Designing a minibinder for plant Mediator subunit 9

How can a small protein cover a long strip of greasy side chains while accommodating the polar groups beside it? That is the problem posed by this largely helical site on Mediator of RNA polymerase II transcription subunit 9, from flowering plants (Mesangiospermae). All structures and binding effects here are computed, and none is measured.

Target sequence: MVLLFVFFLLYQLVTRLGDAIATGTRDQAFDALVEELTSQFARSQQLLNSISGTLSSKSVTVEGQMQSLEETRQLLDQRKDLIAKYKSSVEDLLKGDPTR

Starting binder: NIAKVLLKAAKKLAKKLSSSDLKKLTKLADEIAKKFNLAGKIAENAGEDDEELIEEAQEVLDQLGDLTAQFIEIVRKAEEEEEEEN

The predicted pose of the binder on its target:
């Protein structure tokens, strides 16, 4: 389920970037999209790395369980952030393009 | 359809790019679209504990980042050449 949010957000950002180029809106709007896209790729990589690490560390040791719990807390926080961003992206699509 | 959007972007820049850069931009648009299709399939099929699909998602994400960065680099090159005026 988290993968759907990650790729949907990336898909929307790349689509908006392409639209900005195709319509000739390239100034600060383009640079802002590039920065947001770069940041979102980095965050998505970190999130997937955390999920992969949690799955790999299925150790039953107390130390492994404590580390897994902390990683789960961080994943939940990141998931909440992704849901908020996804909701914003859907709201922007419903409003349409800022230039129209 | 993301492929159409990115191809429209490439077409918009066609006169500002070398033939080689335009071919690369067009190829990148197609590759990006293919990777997003694969990402969608992975996301639809991935369970929360599917290590293999998570690893595949990581690979696709890395590839998308690289493809997108290359696309942006060529676009910025075209913008710099626009300064030379028509």
């Amino acid at each position: 389920m988290v993968l759907l949010f990650v790729f949907f957000l990336l898909y929307q950002l790349v689509t908006r970037l392409g639209d900005a180029i195709a319509t000739g809106t390239r100034d600060q709007a383009f640079d802002a999209l590039v920065e947001e896209l770069t940041s979102q790729f980095a965050r998505s990589q970190q999130l997937l790395n955390s999920i992969s690490g949690t799955l790999s560390s299925k150790s039953v040791t107390v130390e492994g369980q404590m580390q897994s719990l902390e990683e789960t807390r961080q994943l939940l926080d990141q998931r909440k952030d992704l849901i908020a961003k996804y909701k914003s992206s859907v709201e922007d699509l419903l409003k349409g393009d800022p230039t129209r | 359809n993301i492929a159409k959007v990115l191809l429209k972007a490439a077409k918009k820049l066609a006169k500002k790019l070398s033939s080689s850069d335009l071919k690369k931009l067009t190829k990148l648009a197609d590759e990006i679209a293919k990777k997003f299709n694969l990402a969608g399939k992975i996301a639809e099929n991935a369970g929360e504990d599917d290590e293999e699909l998570i690893e595949e998602a990581q690979e696709v994400l890395d590839q998308l980042g690289d493809l997108t960065a290359q696309f942006i680099e060529i676009v910025r090159k075209a913008e710099e050449e626009e300064e030379e005026e028509n």

The binder has three helices. Helix 1 runs along the target from Y11 to A22. Helix 2 sets F36, A39 and A43 against target residues between L3 and V14. Helix 3 spans the site from target L55 to R26, with binder L61 lodged among target F7, F41 and L48. Every mutation is in the binder, and each variant is built from and compared with the best design so far.

What does K8->I + T68->D do?

Result: It is predicted to impair binding severely, and no reliable complex emerges. K8 only grazes target A22, whereas T68 rests on target L37 and F41. Burying a carboxylate there is the likelier cost, though the mutations are not separated.

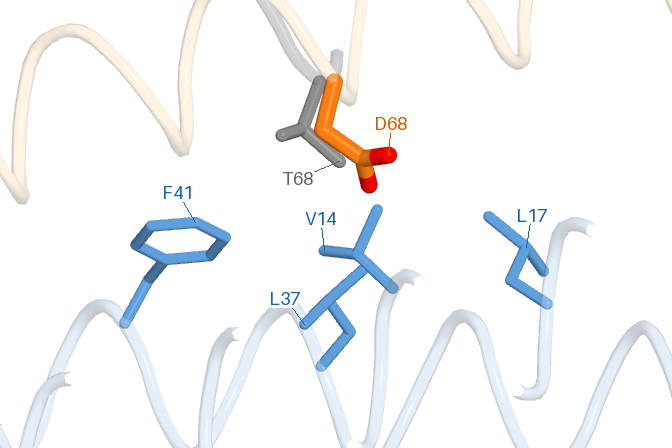
T68->D, overlaid on the earlier pose near target L37 and F41, with the old side chain gray, the new orange and target residues blue. Only one of the repeated predictions is pictured each time, with dashes for its possible hydrogen bonds; the discussion ignores those that don't recur across predictions.

How does L13->I + F36->G + I72->L fare?

Result: Predicted binding is greatly impaired, leaving the pose uncertain. Originally L13 meets target I21, I72 meets target L17 and V34, and F36 covers target L10, Y11 and V14. Deleting that ring plausibly matters more than exchanging isomers.

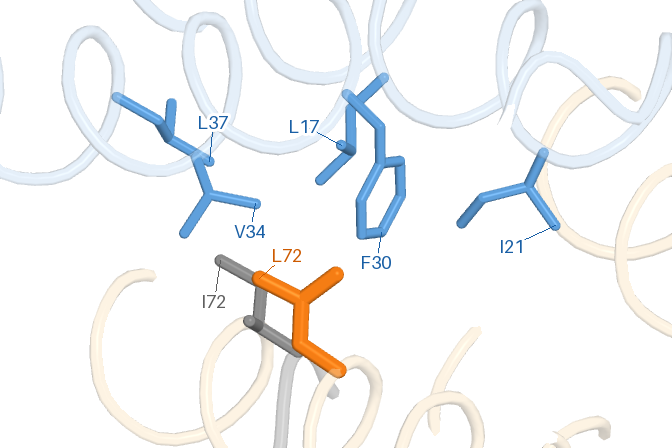
I72->L near target L17, I21 and V34.

What follows from F36->K + D62->E?

Result: The pair is predicted to impair binding. K36 makes a backbone hydrogen bond with target Y11 but gives up target L10 and V14, suggesting that lysine poorly replaces the ring's nonpolar surface. Position 62 stays marginal.

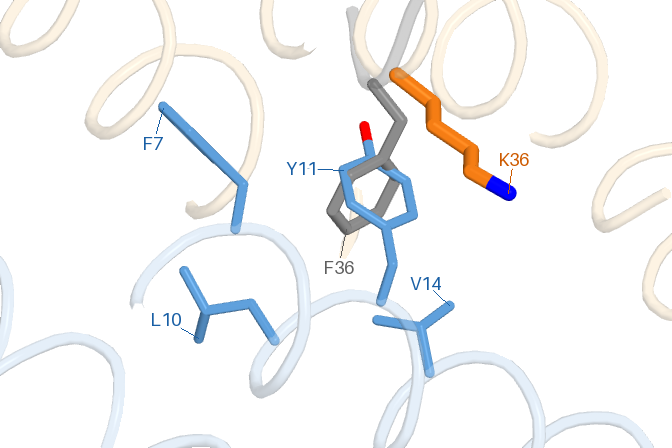
F36->K beside target L10, Y11 and V14.

What about V5->A + Q58->K?

Result: Predicted binding is essentially unchanged. K58 keeps the hydrogen bond to target N49 and lies more fully against it, while A5 loses target G18 and D19. The effects may be small or may cancel.

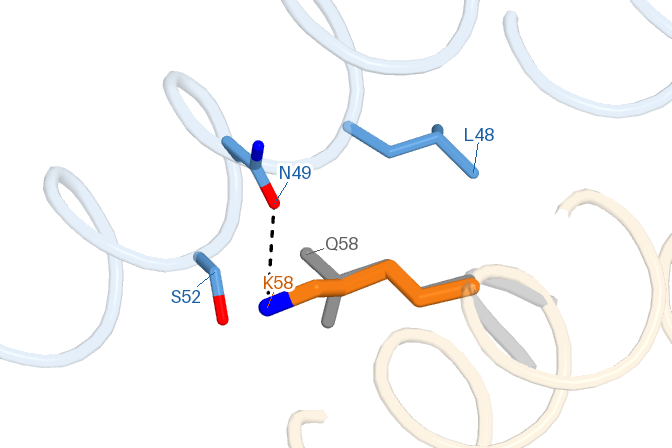
Q58->K with target L48, N49 and S52.

How does L6->F + A39->L + V75->A compare?

Result: These mutations are predicted to impair binding. F6 adds target G18 and L39 retains target F7, but A75 largely withdraws from target I21 and F30. Binder I2, V5 and A9 also lose contacts, so crowding and a new gap may both contribute.

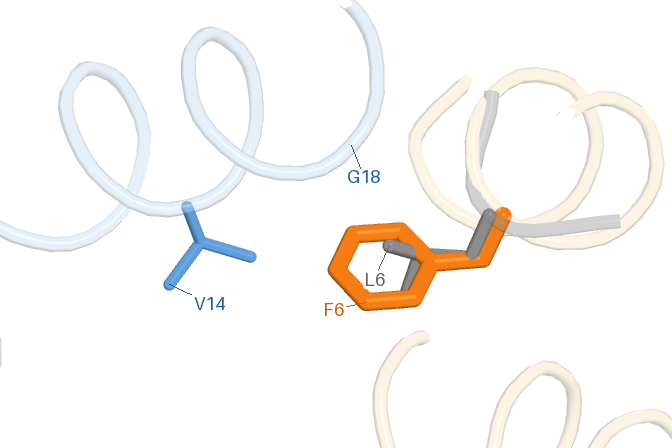
L6->F beside target V14 and G18.

What happens with A43->V + E48->Q + V75->L?

Result: A large impairment of binding is predicted. V43 still meets target L3 and L4, L75 still meets target I21 and F30, and loop residue Q48 has no lasting partner. Binder I2 loses its hydrogen bond to target Y11, but the contacts hardly explain so large an effect.

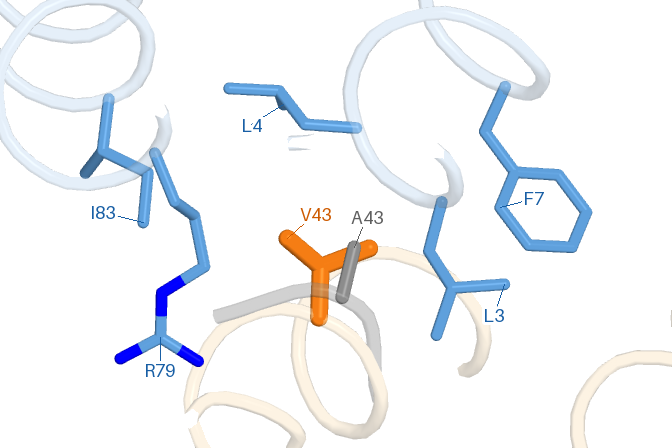
A43->V near target L3, L4 and F7, with the old binder overlaid on the new pose.

What does A9->T + F36->Y + L61->F do?

Result: It is predicted to impair binding sharply, with no dependable pose. All three enlarge interface residues: A9 against target G18 and I21, F36 against target L10, Y11 and V14, and L61 near target F7. Overcrowding is a reasonable inference.

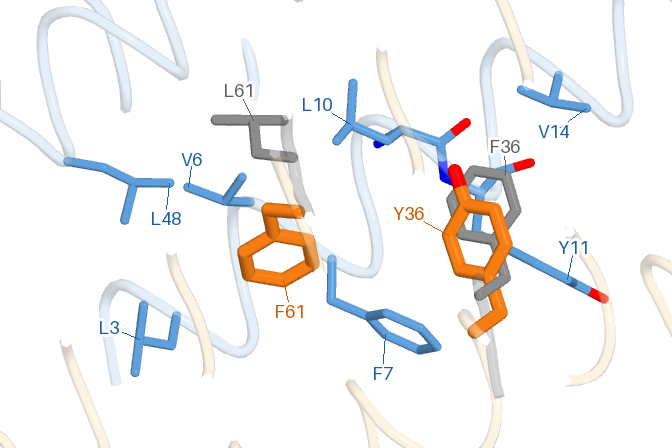
L61->F + F36->Y among target F7, L10, Y11 and L48.

How does L13->F + E79->D + E82->R fare?

Result: Little change in binding is predicted. F13 keeps target I21. R82 replaces a salt bridge to target R26 with like-charge proximity, but D79 forms a new bridge, perhaps compensating.

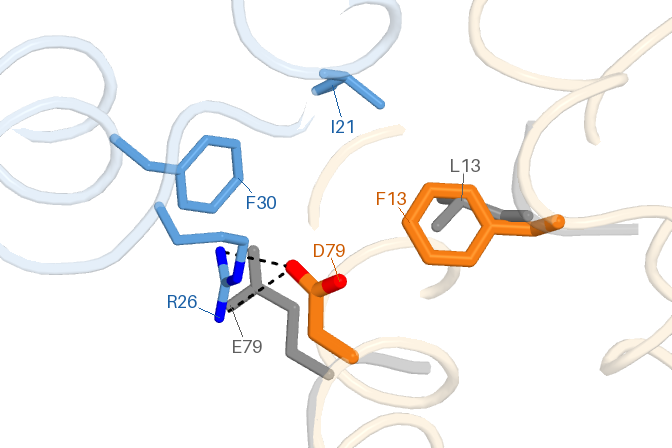
L13->F + E79->D near target I21, R26 and F30.

What follows from K12->M + A39->P?

Result: This variant is predicted to impair binding. The positions keep their respective partners, target A22 and F7, yet binder V5, A43 and L61 each lose a contact. Proline lacks a backbone amide hydrogen and may distort helix 2.

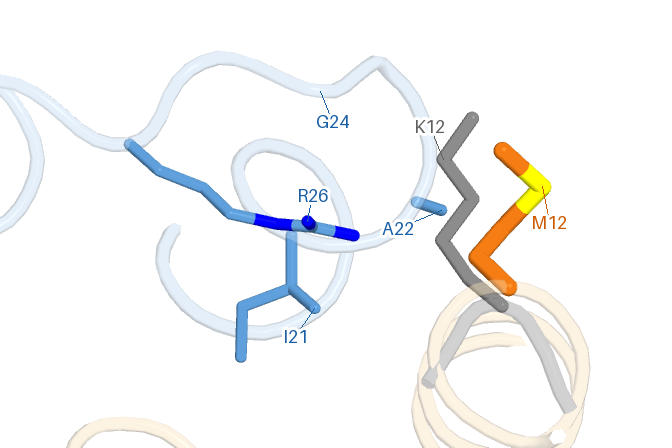
K12->M near target A22 and G24.

What about L13->I + S19->P + E51->P?

Result: Predicted binding holds steady. I13 loosens from target I21, P19 lies off the interface, and P51 retains target L55. Both prolines sit near helix starts, where they are generally easier to accommodate.

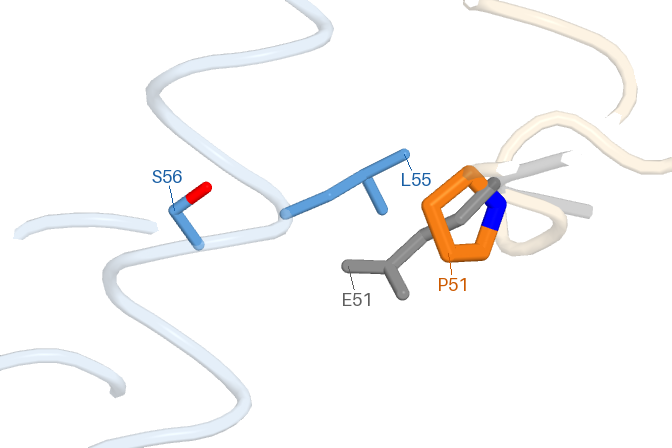
E51->P beside target L55 and S56.

How does Q58->K + G65->E + E79->F compare?

Result: It is predicted to improve binding, and all three mutations carry forward. Where glycine offers almost nothing, E65 leans on target F41 and hydrogen-bonds to target Q45. F79 extends contact from target R26 to T25 and F30, and K58 keeps the bond to target N49. Since K58 also appears in an earlier neutral variant, positions 65 and 79 seem the likelier contributors.

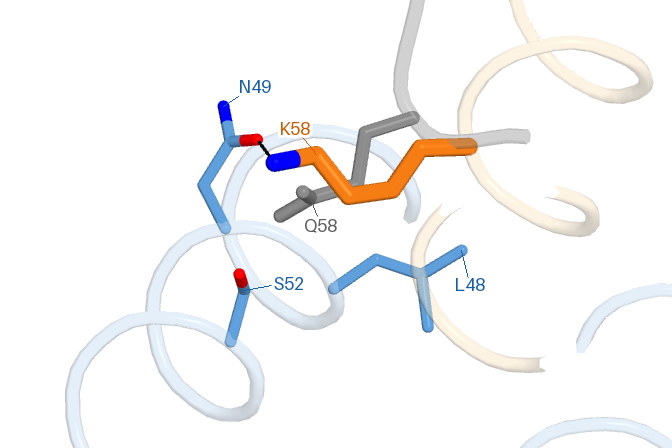
Q58->K beside target L48, N49 and S52.

What happens with I42->L + A46->G?

Result: No appreciable effect on binding is predicted. Both positions remain peripheral: residue 42 skims target L3 either way, and loop residue 46 trades a faint contact with target L3 for one with M1.

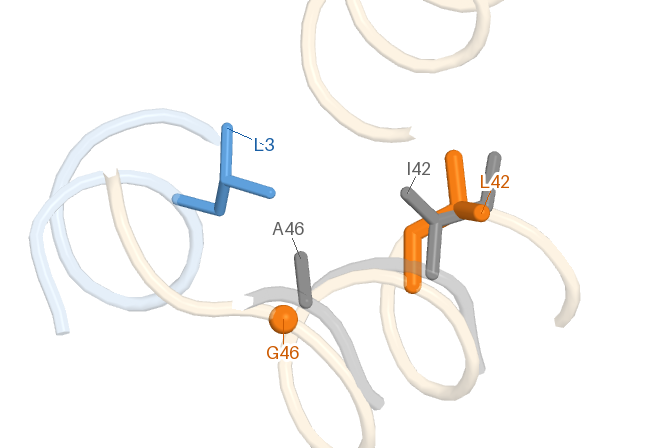
A46->G + I42->L near target L3.

What does V5->I + A46->Y + F79->Y do?

Result: It leaves predicted binding about the same. I5 adds target D19 and Y46 settles onto target L3, while Y79 keeps target R26 and F30 but loses T25. Extra contacts need not bring a net gain.

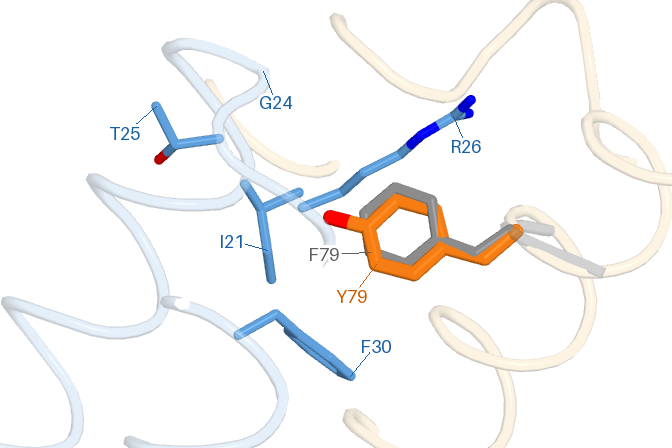
F79->Y with target T25, R26 and F30.

How does E51->L + R76->V fare?

Result: The pair is predicted to improve binding and joins the best design so far. L51 gives up a hydrogen bond to the backbone of target S56 and lies against target S52 and L55. V76 keeps target F30 while removing a positive charge near target R26. Better nonpolar contact, reduced repulsion or both could be responsible.

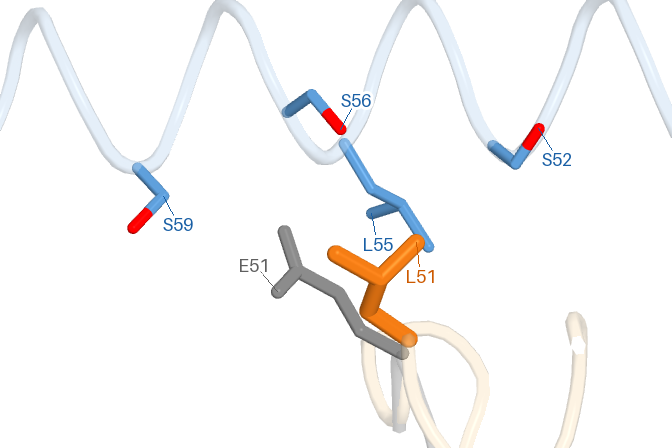
E51->L near target S52, L55 and S56.

What about L13->V + E44->A?

Result: Binding is predicted to stay much the same. The shorter V13 only brushes target I21, and position 44 has no stable target contact before or after. Neither seems to bear much load.

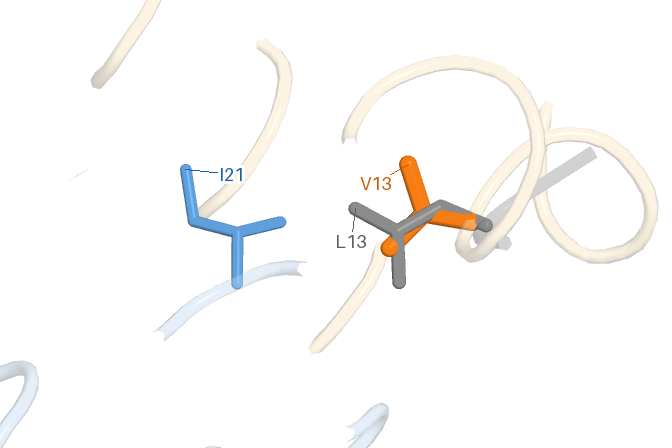
L13->V beside target I21.

What follows from L6->R + E55->I?

Result: The mutations are predicted to impair binding greatly. R6 abandons target V14, and binder V5, A9 and K12 lose contacts too. Position 55 forfeits only a glancing touch on target S52, so a charge unsettling helix 1 is the likelier cause.

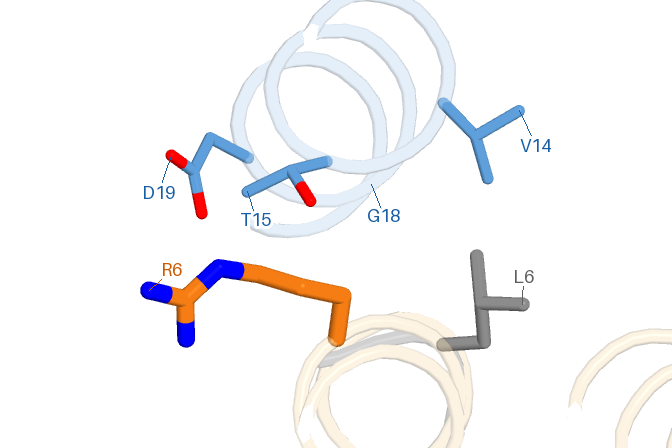
L6->R near target V14 and T15.

How does V5->I + L61->F + E65->A compare?

Result: Impaired binding is predicted. I5 keeps the same partners, but F61 shifts from target F41, S44 and Q45 toward V6 and L10, and A65 cannot hydrogen-bond to target Q45. Binder I54 also loses contacts, suggesting that helix 3 sits less well.

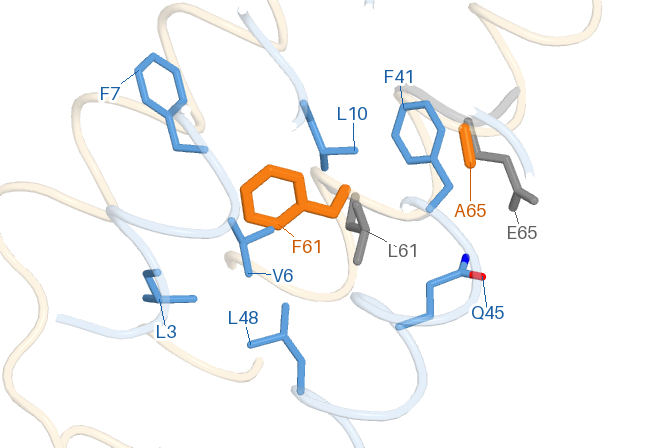
L61->F + E65->A among target F7, L10, F41 and Q45.

What happens with N1->S + V75->L + F79->D?

Result: This combination is predicted to impair binding. Position 1 stays marginal. D79 gains a salt bridge to target R26 but loses T25, and both D79 and L75 leave target F30. The ion pair apparently cannot repay the lost coverage.

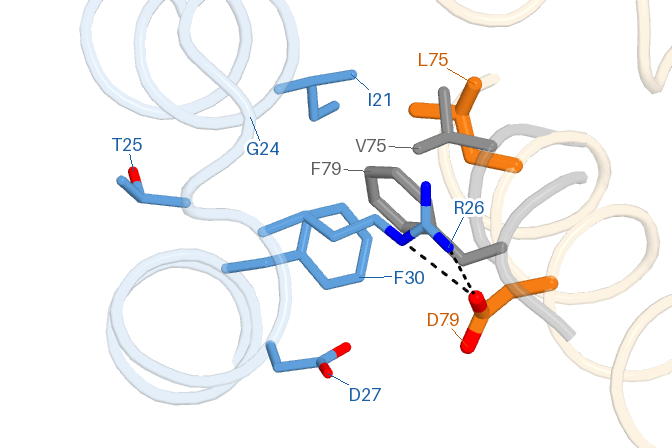
F79->D + V75->L near target I21, R26 and F30.

What does D50->V + E65->Y do?

Result: It is predicted to impair binding. Loop position 50 scarcely reaches target L55 in either form. Y65 retains target F41 but loses the hydrogen bond to target Q45, as A65 does, suggesting that this bond is useful.

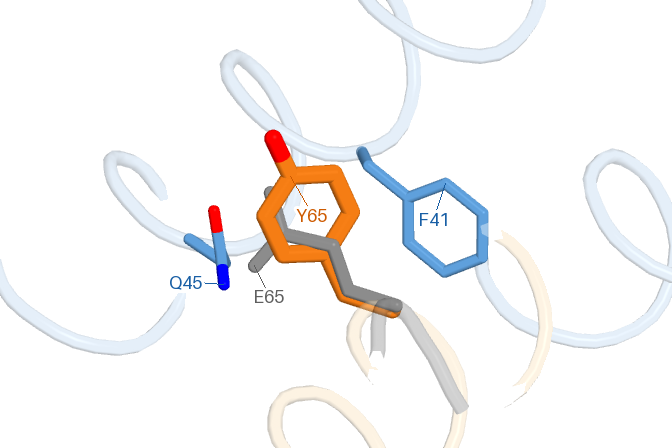
E65->Y beside target F41 and Q45.

The best design overall carries E51->L + Q58->K + G65->E + R76->V + E79->F. Its interface is modelled with confidence, and it is predicted to bind better than the start.

Final binder: NIAKVLLKAAKKLAKKLSSSDLKKLTKLADEIAKKFNLAGKIAENAGEDDLELIEEAKEVLDQLEDLTAQFIEIVVKAFEEEEEEN

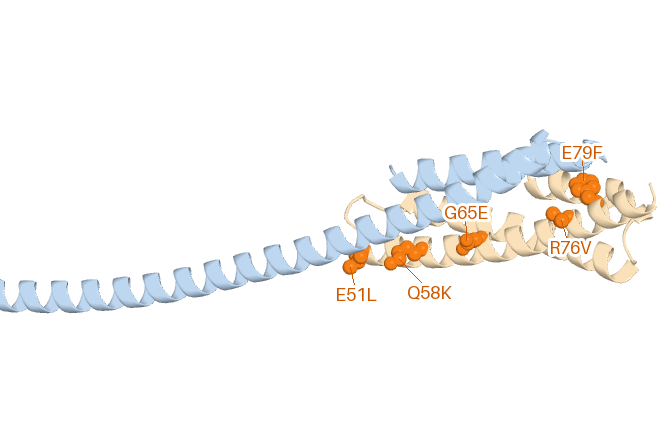
The final complex, with the target pale blue, the binder pale orange and side chains that differ from the start as orange spheres.

The predictions favor a closely fitted, uncharged core, although grouped mutations leave individual roles inferred. Binder L6 and F36 cover the patch around target V14, L61 fits among target F7, F41 and L48, T68 meets target F41, and V75 meets target I21 and F30. Alanine appears to suit binder positions 9, 39 and 43.

Around that core, they favor glutamate at 65 reaching target Q45, an aromatic ring at 79 and valine at 76 against target F30, leucine at 51 on target L55, and a hydrogen-bonding side chain at 58 for target N49. Binder positions 5 and 13 tolerate several nonpolar residues. The changes to avoid are charges in the core, extra bulk at snug positions, proline at 39, and substitutions that uncover target V14 or F30.